# Mutating a minibinder against a Synechococcus glyoxalase-like protein

The target is a glyoxalase-like domain-containing protein from unclassified Synechococcus.

Target sequence: MQKGRPPREQHGEMHSSKPSVSWVLAARDPHKLANFYAGLLQTEAQTGLADHHWIVPLPSGGSLQIYTPSRHRPWPASGAVLAPCLQRVTCHNPLEDLRCWRAEVLAMGGSSPEEPRQESFGAECWLTDPEGQRFLLLVTQAKEPTEEAM

Starting minibinder: GIYEPEEEMPDLSNLTKEELLAIIAPMLEFMRANPDADAARLRVRAKDRPFTITMFRSRGPDPDEERFVVLIEDEDGRTIFAFFVAVPLER

Backbone model:
């Protein structure tokens, strides 16, 4: 009698599930774009399910899914743009840390048409990756459990 | 005006861009209809866990678009992830 193996406990973490997003990005060279984002995130690009499919895991638990466009997944149309934000948390100065992080983007072939800005929610900077697609860098202040964090 | 409804969601894990847009679309409509609003907030319960989605207006130098930064926070106020929305102004 052949019986199917019971599934591994894929649901062992169900009581602690967290929000996450799978971002699909188009690229002429998915591996190169994946290495760009992986470098900024201090992680490694991973091969995907097919040729010309690369995956960059996000610290938040989602991923960047980077593909060469095809008939079934063409280049994105113009209009409202939703784009990923790469995030760091600092216990230092968010704007200064963001300036340093922006310099890494420029060194790796991205571009930054705007200066970083401090906002109420964090320091932000709008950038363009080497494929010409927009993304955001965000550095937020670390929360401390003491009143010195105020 | 501030936008602060509360909604039940089945799951917020492994969202696609399209699903994310559907969740925030009413917040976006509010922000675009209310240019004096600095932010909109949505309280979400997913699998009995509360999360807060906040859309902040982001000022940029491009007069031809509106920009927003969206944060999803857990019950302790930690940002789980963020993204941005840019909407071209019709001209």
């Amino acid at each position: 009698m052949q019986k199917g193996r019971p599934p591994r406990e894929q649901h062992g973490e169900m009581h602690s599930s967290k929000p996450s997003v799978s971002w699909v990005l188009a690229a002429r060279d998915p591996h190169k774009l994946a290495n760009f984002y992986a470098g900024l995130l201090q992680t490694e690009a991973q091969t995907g399910l097919a040729d010309h499919h690369w995956i960059v895991p996000l610290p938040s638990g989602g991923s960047l899914q980077i593909y060469t466009p095809s008939r079934h997944r063409p280049w994105p149309a113009s209009g409202a743009v939703l784009a990923p934000c790469l995030q760091r948390v600092t216990c230092h100065n968010p704007l200064e840390d963001l300036r340093c992080w922006r310099a890494e983007v420029l060194a790796m072939g991205g571009s930054s048409p705007e200066e970083p800005r401090q906002e109420s929610f964090g320091a932000e900077c709008w950038l363009t990756d080497p494929e010409g697609q927009r993304f955001l860098l965000l550095v937020t202040q670390a929360k401390e459990p003491t009143e010195e964090a105020m | 005006g501030i936008y602060e409804p509360e909604e039940e969601m089945p799951d917020l894990s492994n969202l696609t861009k399209e699903e994310l847009l559907a969740i925030i679309a009413p917040m976006l409509e509010f922000m675009r209809a209310n240019p004096d609003a600095d932010a909109a907030r949505l309280r979400v319960r997913a699998k009995d866990r509360p999360f807060t989605i906040t859309m902040f207006r982001s000022r940029g130098p491009d007069p031809d678009e509106e920009r927003f930064v969206v944060l999803i926070e857990d019950e302790d106020g930690r940002t789980i992830f963020a993204f941005f929305v840019a909407v071209p102004l019709e001209r």

All structures and effects here are computed rather than measured, with each effect drawn from a comparison of predicted interfaces.

## Trial 1: K17R + P61A + L71Q

With K17R + P61A + L71Q in place, predicted binding falls. In the binder's first helix, K17 lies against target W23 and L82, whereas arginine keeps only L82. The loop mutation P61A gives up most of its contact with target E114, and binder position 71 is marginal either way. Lost packing may explain the drop, though I can't assign it to one mutation. The starting design stays.

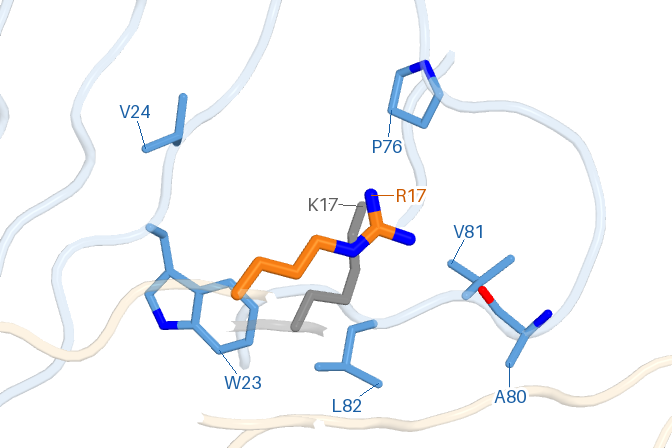
K17R near target W23 and L82, with the old side chain gray, the new one orange and target residues blue. In every panel, a dashed line is a polar contact in that particular model; the description keeps to bonds found in a majority of the models.

## Trial 2: A82L

A82L seems to hurt predicted binding badly and is dropped. On binder strand 5, alanine rests against target C85. Leucine adds a backbone hydrogen bond there and reaches target Q87 and L138, but binder loop residues L12, N14 and L15 lose their hydrogen bonds to target S20. I suspect the extra bulk fits only at a cost elsewhere.

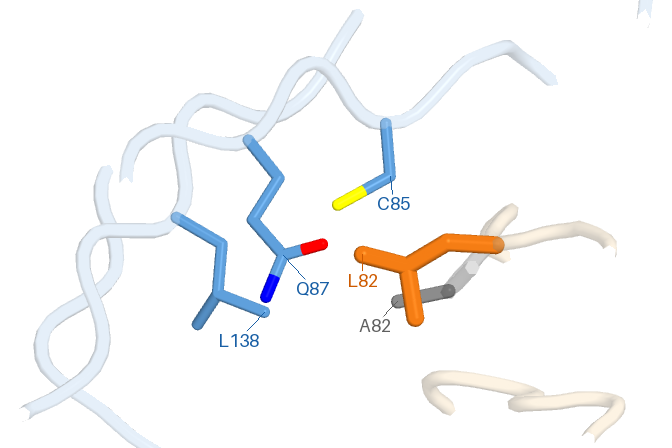
A82L beside target C85, Q87 and L138.

## Trial 3: R49H + E65M + G77W

The R49H + E65M + G77W variant is predicted to bind about as well as the starting design, which stays. Histidine on binder strand 3 gains contact with target K18 and P19, methionine forfeits a salt bridge to target R134, and tryptophan finds no stable partner. The pose also shifts, moving the backbone bonds of binder L12 and N14 from target S20 to S22. Gains and losses may cancel.

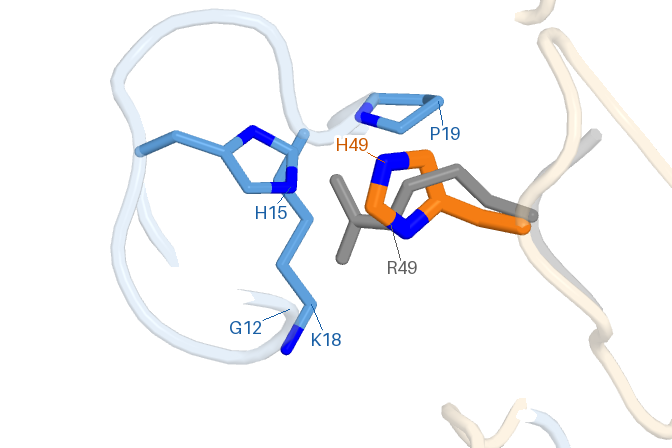
R49H near target K18 and P19, with the old binder laid onto the new pose.

## Trial 4: L20V + F56Y + S58K

If I had to sum up the prediction for L20V + F56Y + S58K, it'd be far worse. Beforehand, binder L20 contacts target V21 and W23, binder F56 meets target F121, and binder S58 hydrogen-bonds to target R117 and E124. The variant cannot be placed reliably on the target, so there are no new contacts to show which change matters. None is kept.

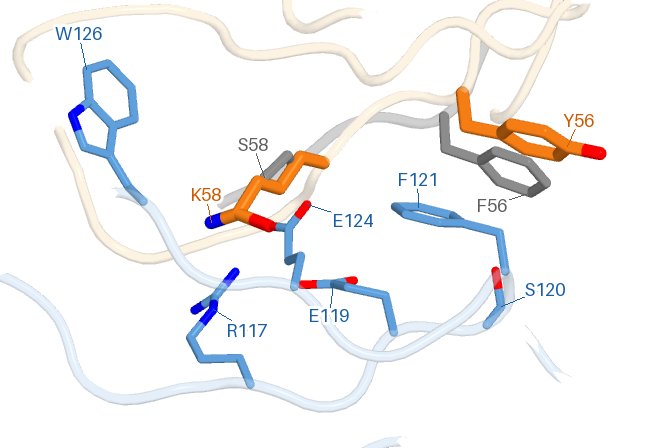
S58K and F56Y near target R117, F121 and E124.

## Trial 5: K47R

With K47R in place, modelled binding stays level. The longer side chain in this binder loop settles against target S17, which lysine only grazes, while binder S58 loses its hydrogen bond to target R117. The exchange brings no evident advantage, so lysine stays.

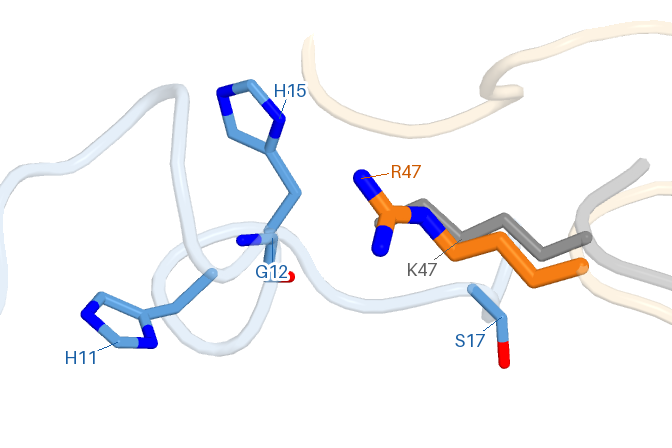
K47R near target H15 and S17.

## Trial 6: V69Q

V69Q looks very damaging to predicted binding and is discarded. The valine, on binder strand 4, sits against target F121 and L136, and with glutamine no dependable binding arrangement emerges. My inference is that this hydrophobic patch suits a compact nonpolar residue, whereas a longer amide would have to shed water without finding good hydrogen-bond partners.

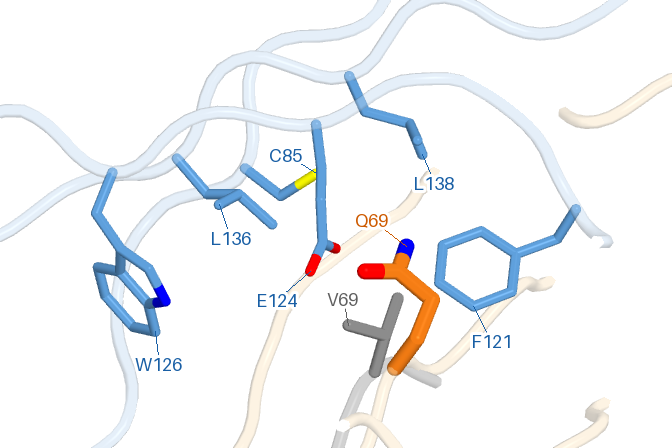
V69Q among target F121, W126, L136 and L138.

## Trial 7: L21F + S58G + V85L

The L21F + S58G + V85L variant is expected to bind far worse and is set aside. Binder positions 21 and 85 still touch target L82, now with larger side chains. Glycine removes the hydroxyl that bonds to target R117 and E124, although binder R59 gains a salt bridge to target E119. Crowding, lost hydrogen bonds or a looser loop could each contribute.

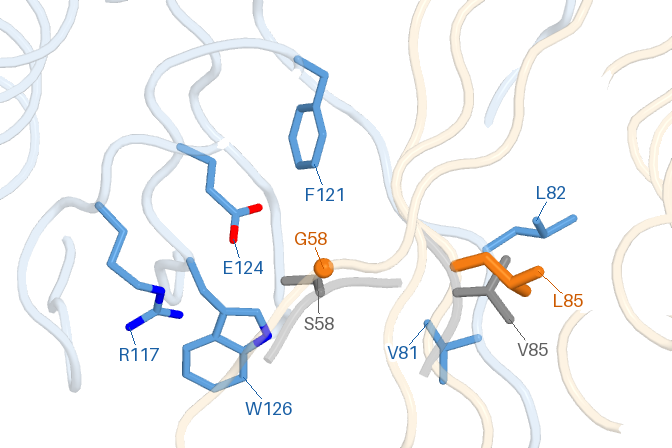
V85L and S58G with target L82, R117 and E124.

## Trial 8: K17M + E65P + I80E

The computed verdict on K17M + E65P + I80E is much worse, and none is kept. Methionine holds target W23 but loses L82. Proline breaks the salt bridge to target R134 and removes a backbone NH from binder strand 4. Glutamate puts a charge where isoleucine lay against target P19. Any of these could be costly.

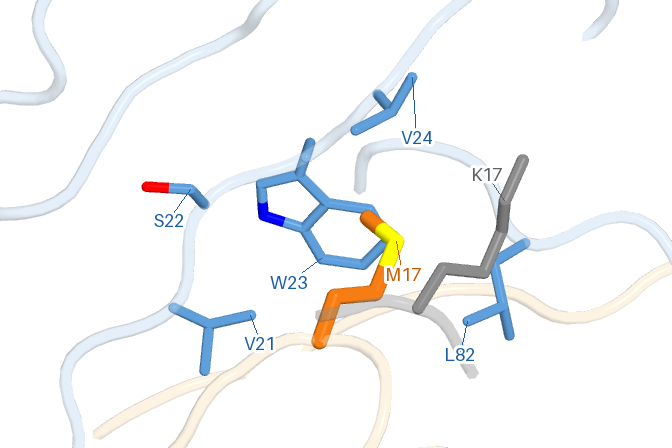
K17M near target W23 and L82.

## Trial 9: A86G

With A86G in place, predicted binding is essentially unchanged. This residue on binder strand 5 holds target V81 through a backbone hydrogen bond, which glycine makes too. The methyl group therefore seems dispensable, but removing it offers no gain, and alanine stays.

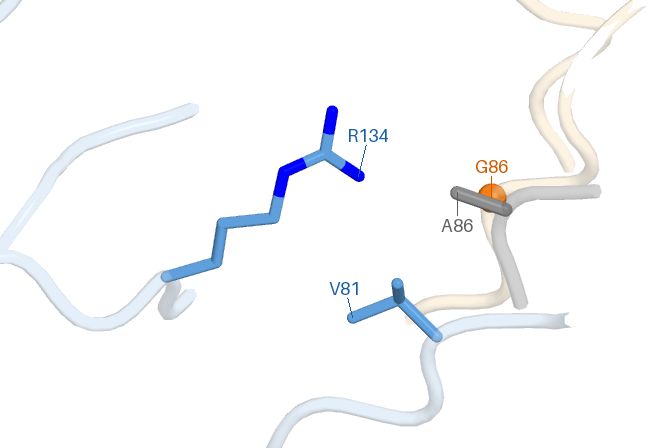
A86G beside target V81 and R134.

## Trial 10: K17H + P50V + G60R

K17H + P50V + G60R seems to help predicted binding, and all three are carried into the best design so far. Binder G60 hardly reaches the target, but arginine in this loop forms salt bridges with target E114 and E124 and hydrogen-bonds to the backbone of E115 and E124. That acidic patch suits a positive charge, despite target R117 nearby.

Binder H17 trades target W23 for P76 while keeping L82, and binder V50 makes no lasting contact. The pose shifts, pairing binder L12 and N14 with target S22 in place of S20. The arginine is my likeliest explanation, but it isn't tested alone.

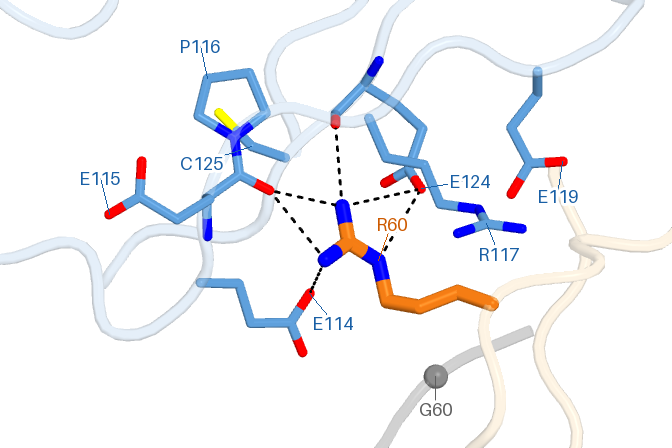
G60R among target E114, E115, R117 and E124.

## Trial 11: E18D

The E18D variant is modelled to bind about as well as the best design so far and is not adopted. Glutamate in the binder's first helix only brushes target P76 and A77. The shorter aspartate keeps the charge and loses that touch, which apparently contributes little.

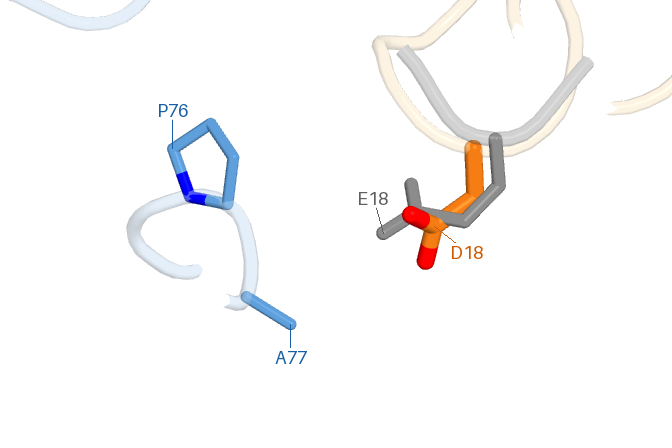
E18D near target P76 and A77.

## Trial 12: K47P

In a word, the prediction for K47P is neutral. In the current pose, neither residue in this binder loop engages the target consistently. Binder I72 loses contact with target V21, but the loop seems to tolerate proline's restricted backbone. Lysine stays.

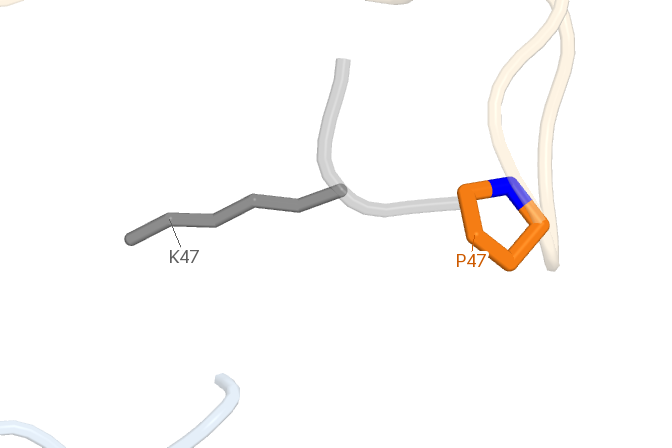
K47P, with the old binder laid onto the new pose and no target residue close enough to draw.

## Trial 13: S58H + R67H + F81L

With S58H + R67H + F81L in place, computed binding holds level, and the set is not adopted. Binder H58 swaps a hydrogen bond to target E119 for one to E124 and leans on F121. Binder H67 lacks arginine's salt bridge to target E114, and binder R60 loses its bonds to the backbone of target E115 and E124. Binder L81 releases target L58 and L64, while its neighbors gain hydrogen bonds to target C85 and Q87. Opposing effects could be hidden here.

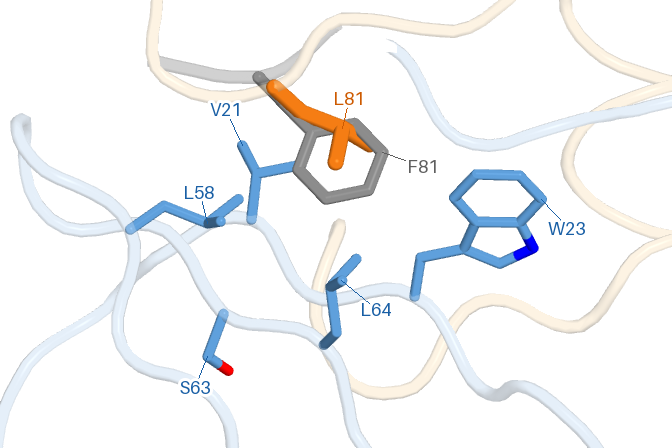
F81L near target V21, W23, L58 and L64.

## Trial 14: F56Y

F56Y seems not to matter for predicted binding, so phenylalanine stays. Either ring on binder strand 3 rests against target F121, and the hydroxyl adds no contact. This points toward L20V or S58K as the trouble in trial 4, although the surrounding design has since changed.

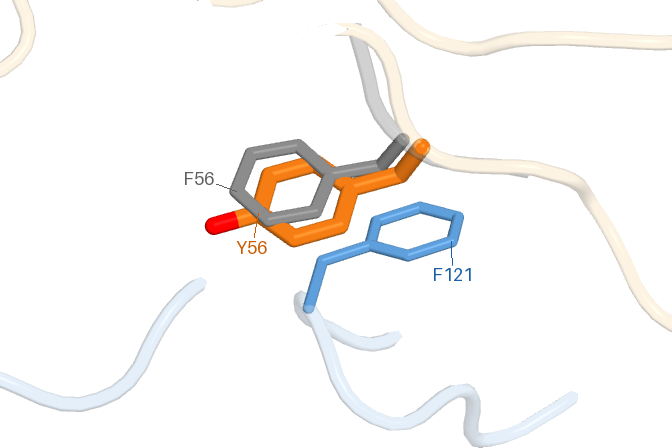
F56Y beside target F121.

## Trial 15: F81L

The F81L variant is predicted to bind better and becomes the best design so far. Leucine on binder strand 5 keeps target V21 and W23 but gives up L58 and L64. Binder F51 moves from target P19 to V21, binder T79 hydrogen-bonds to target Q87, and binder A82 pairs with the backbone of target C85.

The smaller side chain probably lets the strands seat more closely. Since F81L helps alone, S58H and R67H together appear to have cancelled its benefit in trial 13.

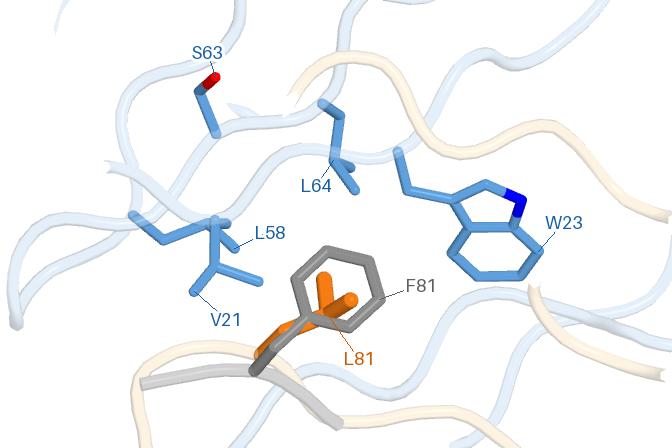
F81L among target V21, W23, L58 and L64.

## Trial 16: N14S + A82Q + F84M

I'd sum up N14S + A82Q + F84M as far worse in the prediction, and none is kept. On binder strand 5, glutamine adds a hydrogen bond to target Q87, and methionine exchanges target R134 for W126. But the pose shifts, and binder positions 12, 14 and 15 lose their backbone bonds to target S22. This echoes A82L, where a larger residue also accompanied lost loop bonds, although the other mutations may share the blame.

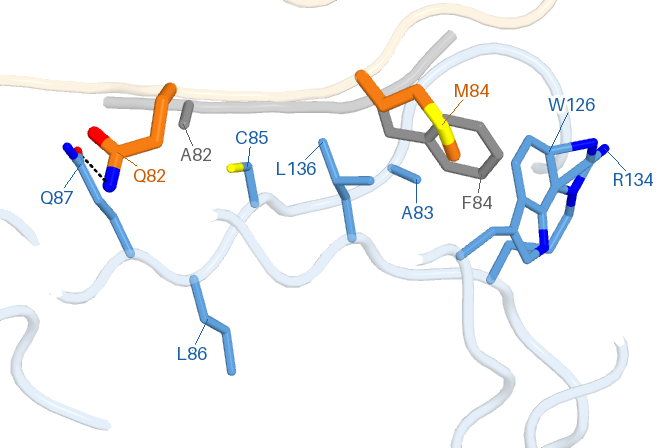
F84M and A82Q near target C85, Q87, W126 and L136.

## Trial 17: L15A

With L15A in place, expected binding falls sharply, so leucine stays. Binder L15 pairs with the backbone of target S22 and V24. Alanine scarcely meets either, and binder N14 also loses its bonds to target S22. Alanine could make the same backbone bonds in principle, so I infer that the leucine side chain helps hold the loop in position.

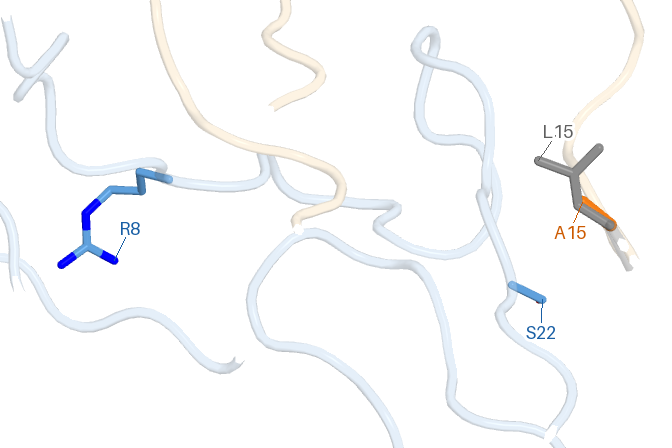
L15A near target R8 and S22.

## The final design: K17H + P50V + G60R + F81L

The overall best combines the mutations of trials 10 and 15. It is predicted to bind far better than the starting design, with a confidently modelled interface.

Final sequence: GIYEPEEEMPDLSNLTHEELLAIIAPMLEFMRANPDADAARLRVRAKDRVFTITMFRSRRPDPDEERFVVLIEDEDGRTILAFFVAVPLER

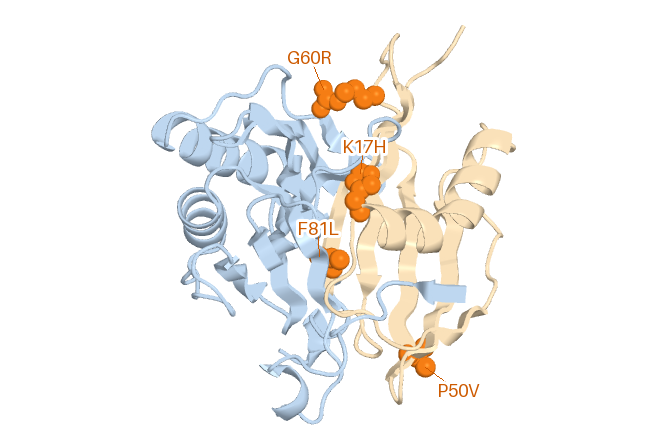
The final complex, with the target pale blue, the binder pale orange and side chains that differ from the start as orange spheres.

## What this target wants from a binder

The predictions favor backbone pairing along the target's strands. Binder L12, N14 and L15 engage the stretch at target S22 and V24, while binder A82, F84 and A86 pair with target C85, A83 and V81. Side chains seem to matter for how they seat these segments: the binder does better with leucine than alanine at 15, leucine than phenylalanine at 81, and alanine than leucine at 82.

Around that pairing, the models favor nonpolar contact. Binder V69 covers target F121 and L136, with either phenylalanine or tyrosine alongside at binder position 56, and binder L20 and F83 cover target W23 and L82. Charges are complementary in the best model, with binder R60 and R67 at the acidic patch around target E114 and binder E65 opposite target R134, though none of these is tested alone.

The predictions argue against bulk at binder position 82, a polar residue at 69 and trimming the leucine at 15, while the single changes tried at 18, 47 and 86 make little difference. An added local contact is unlikely to pay if it costs backbone pairing elsewhere.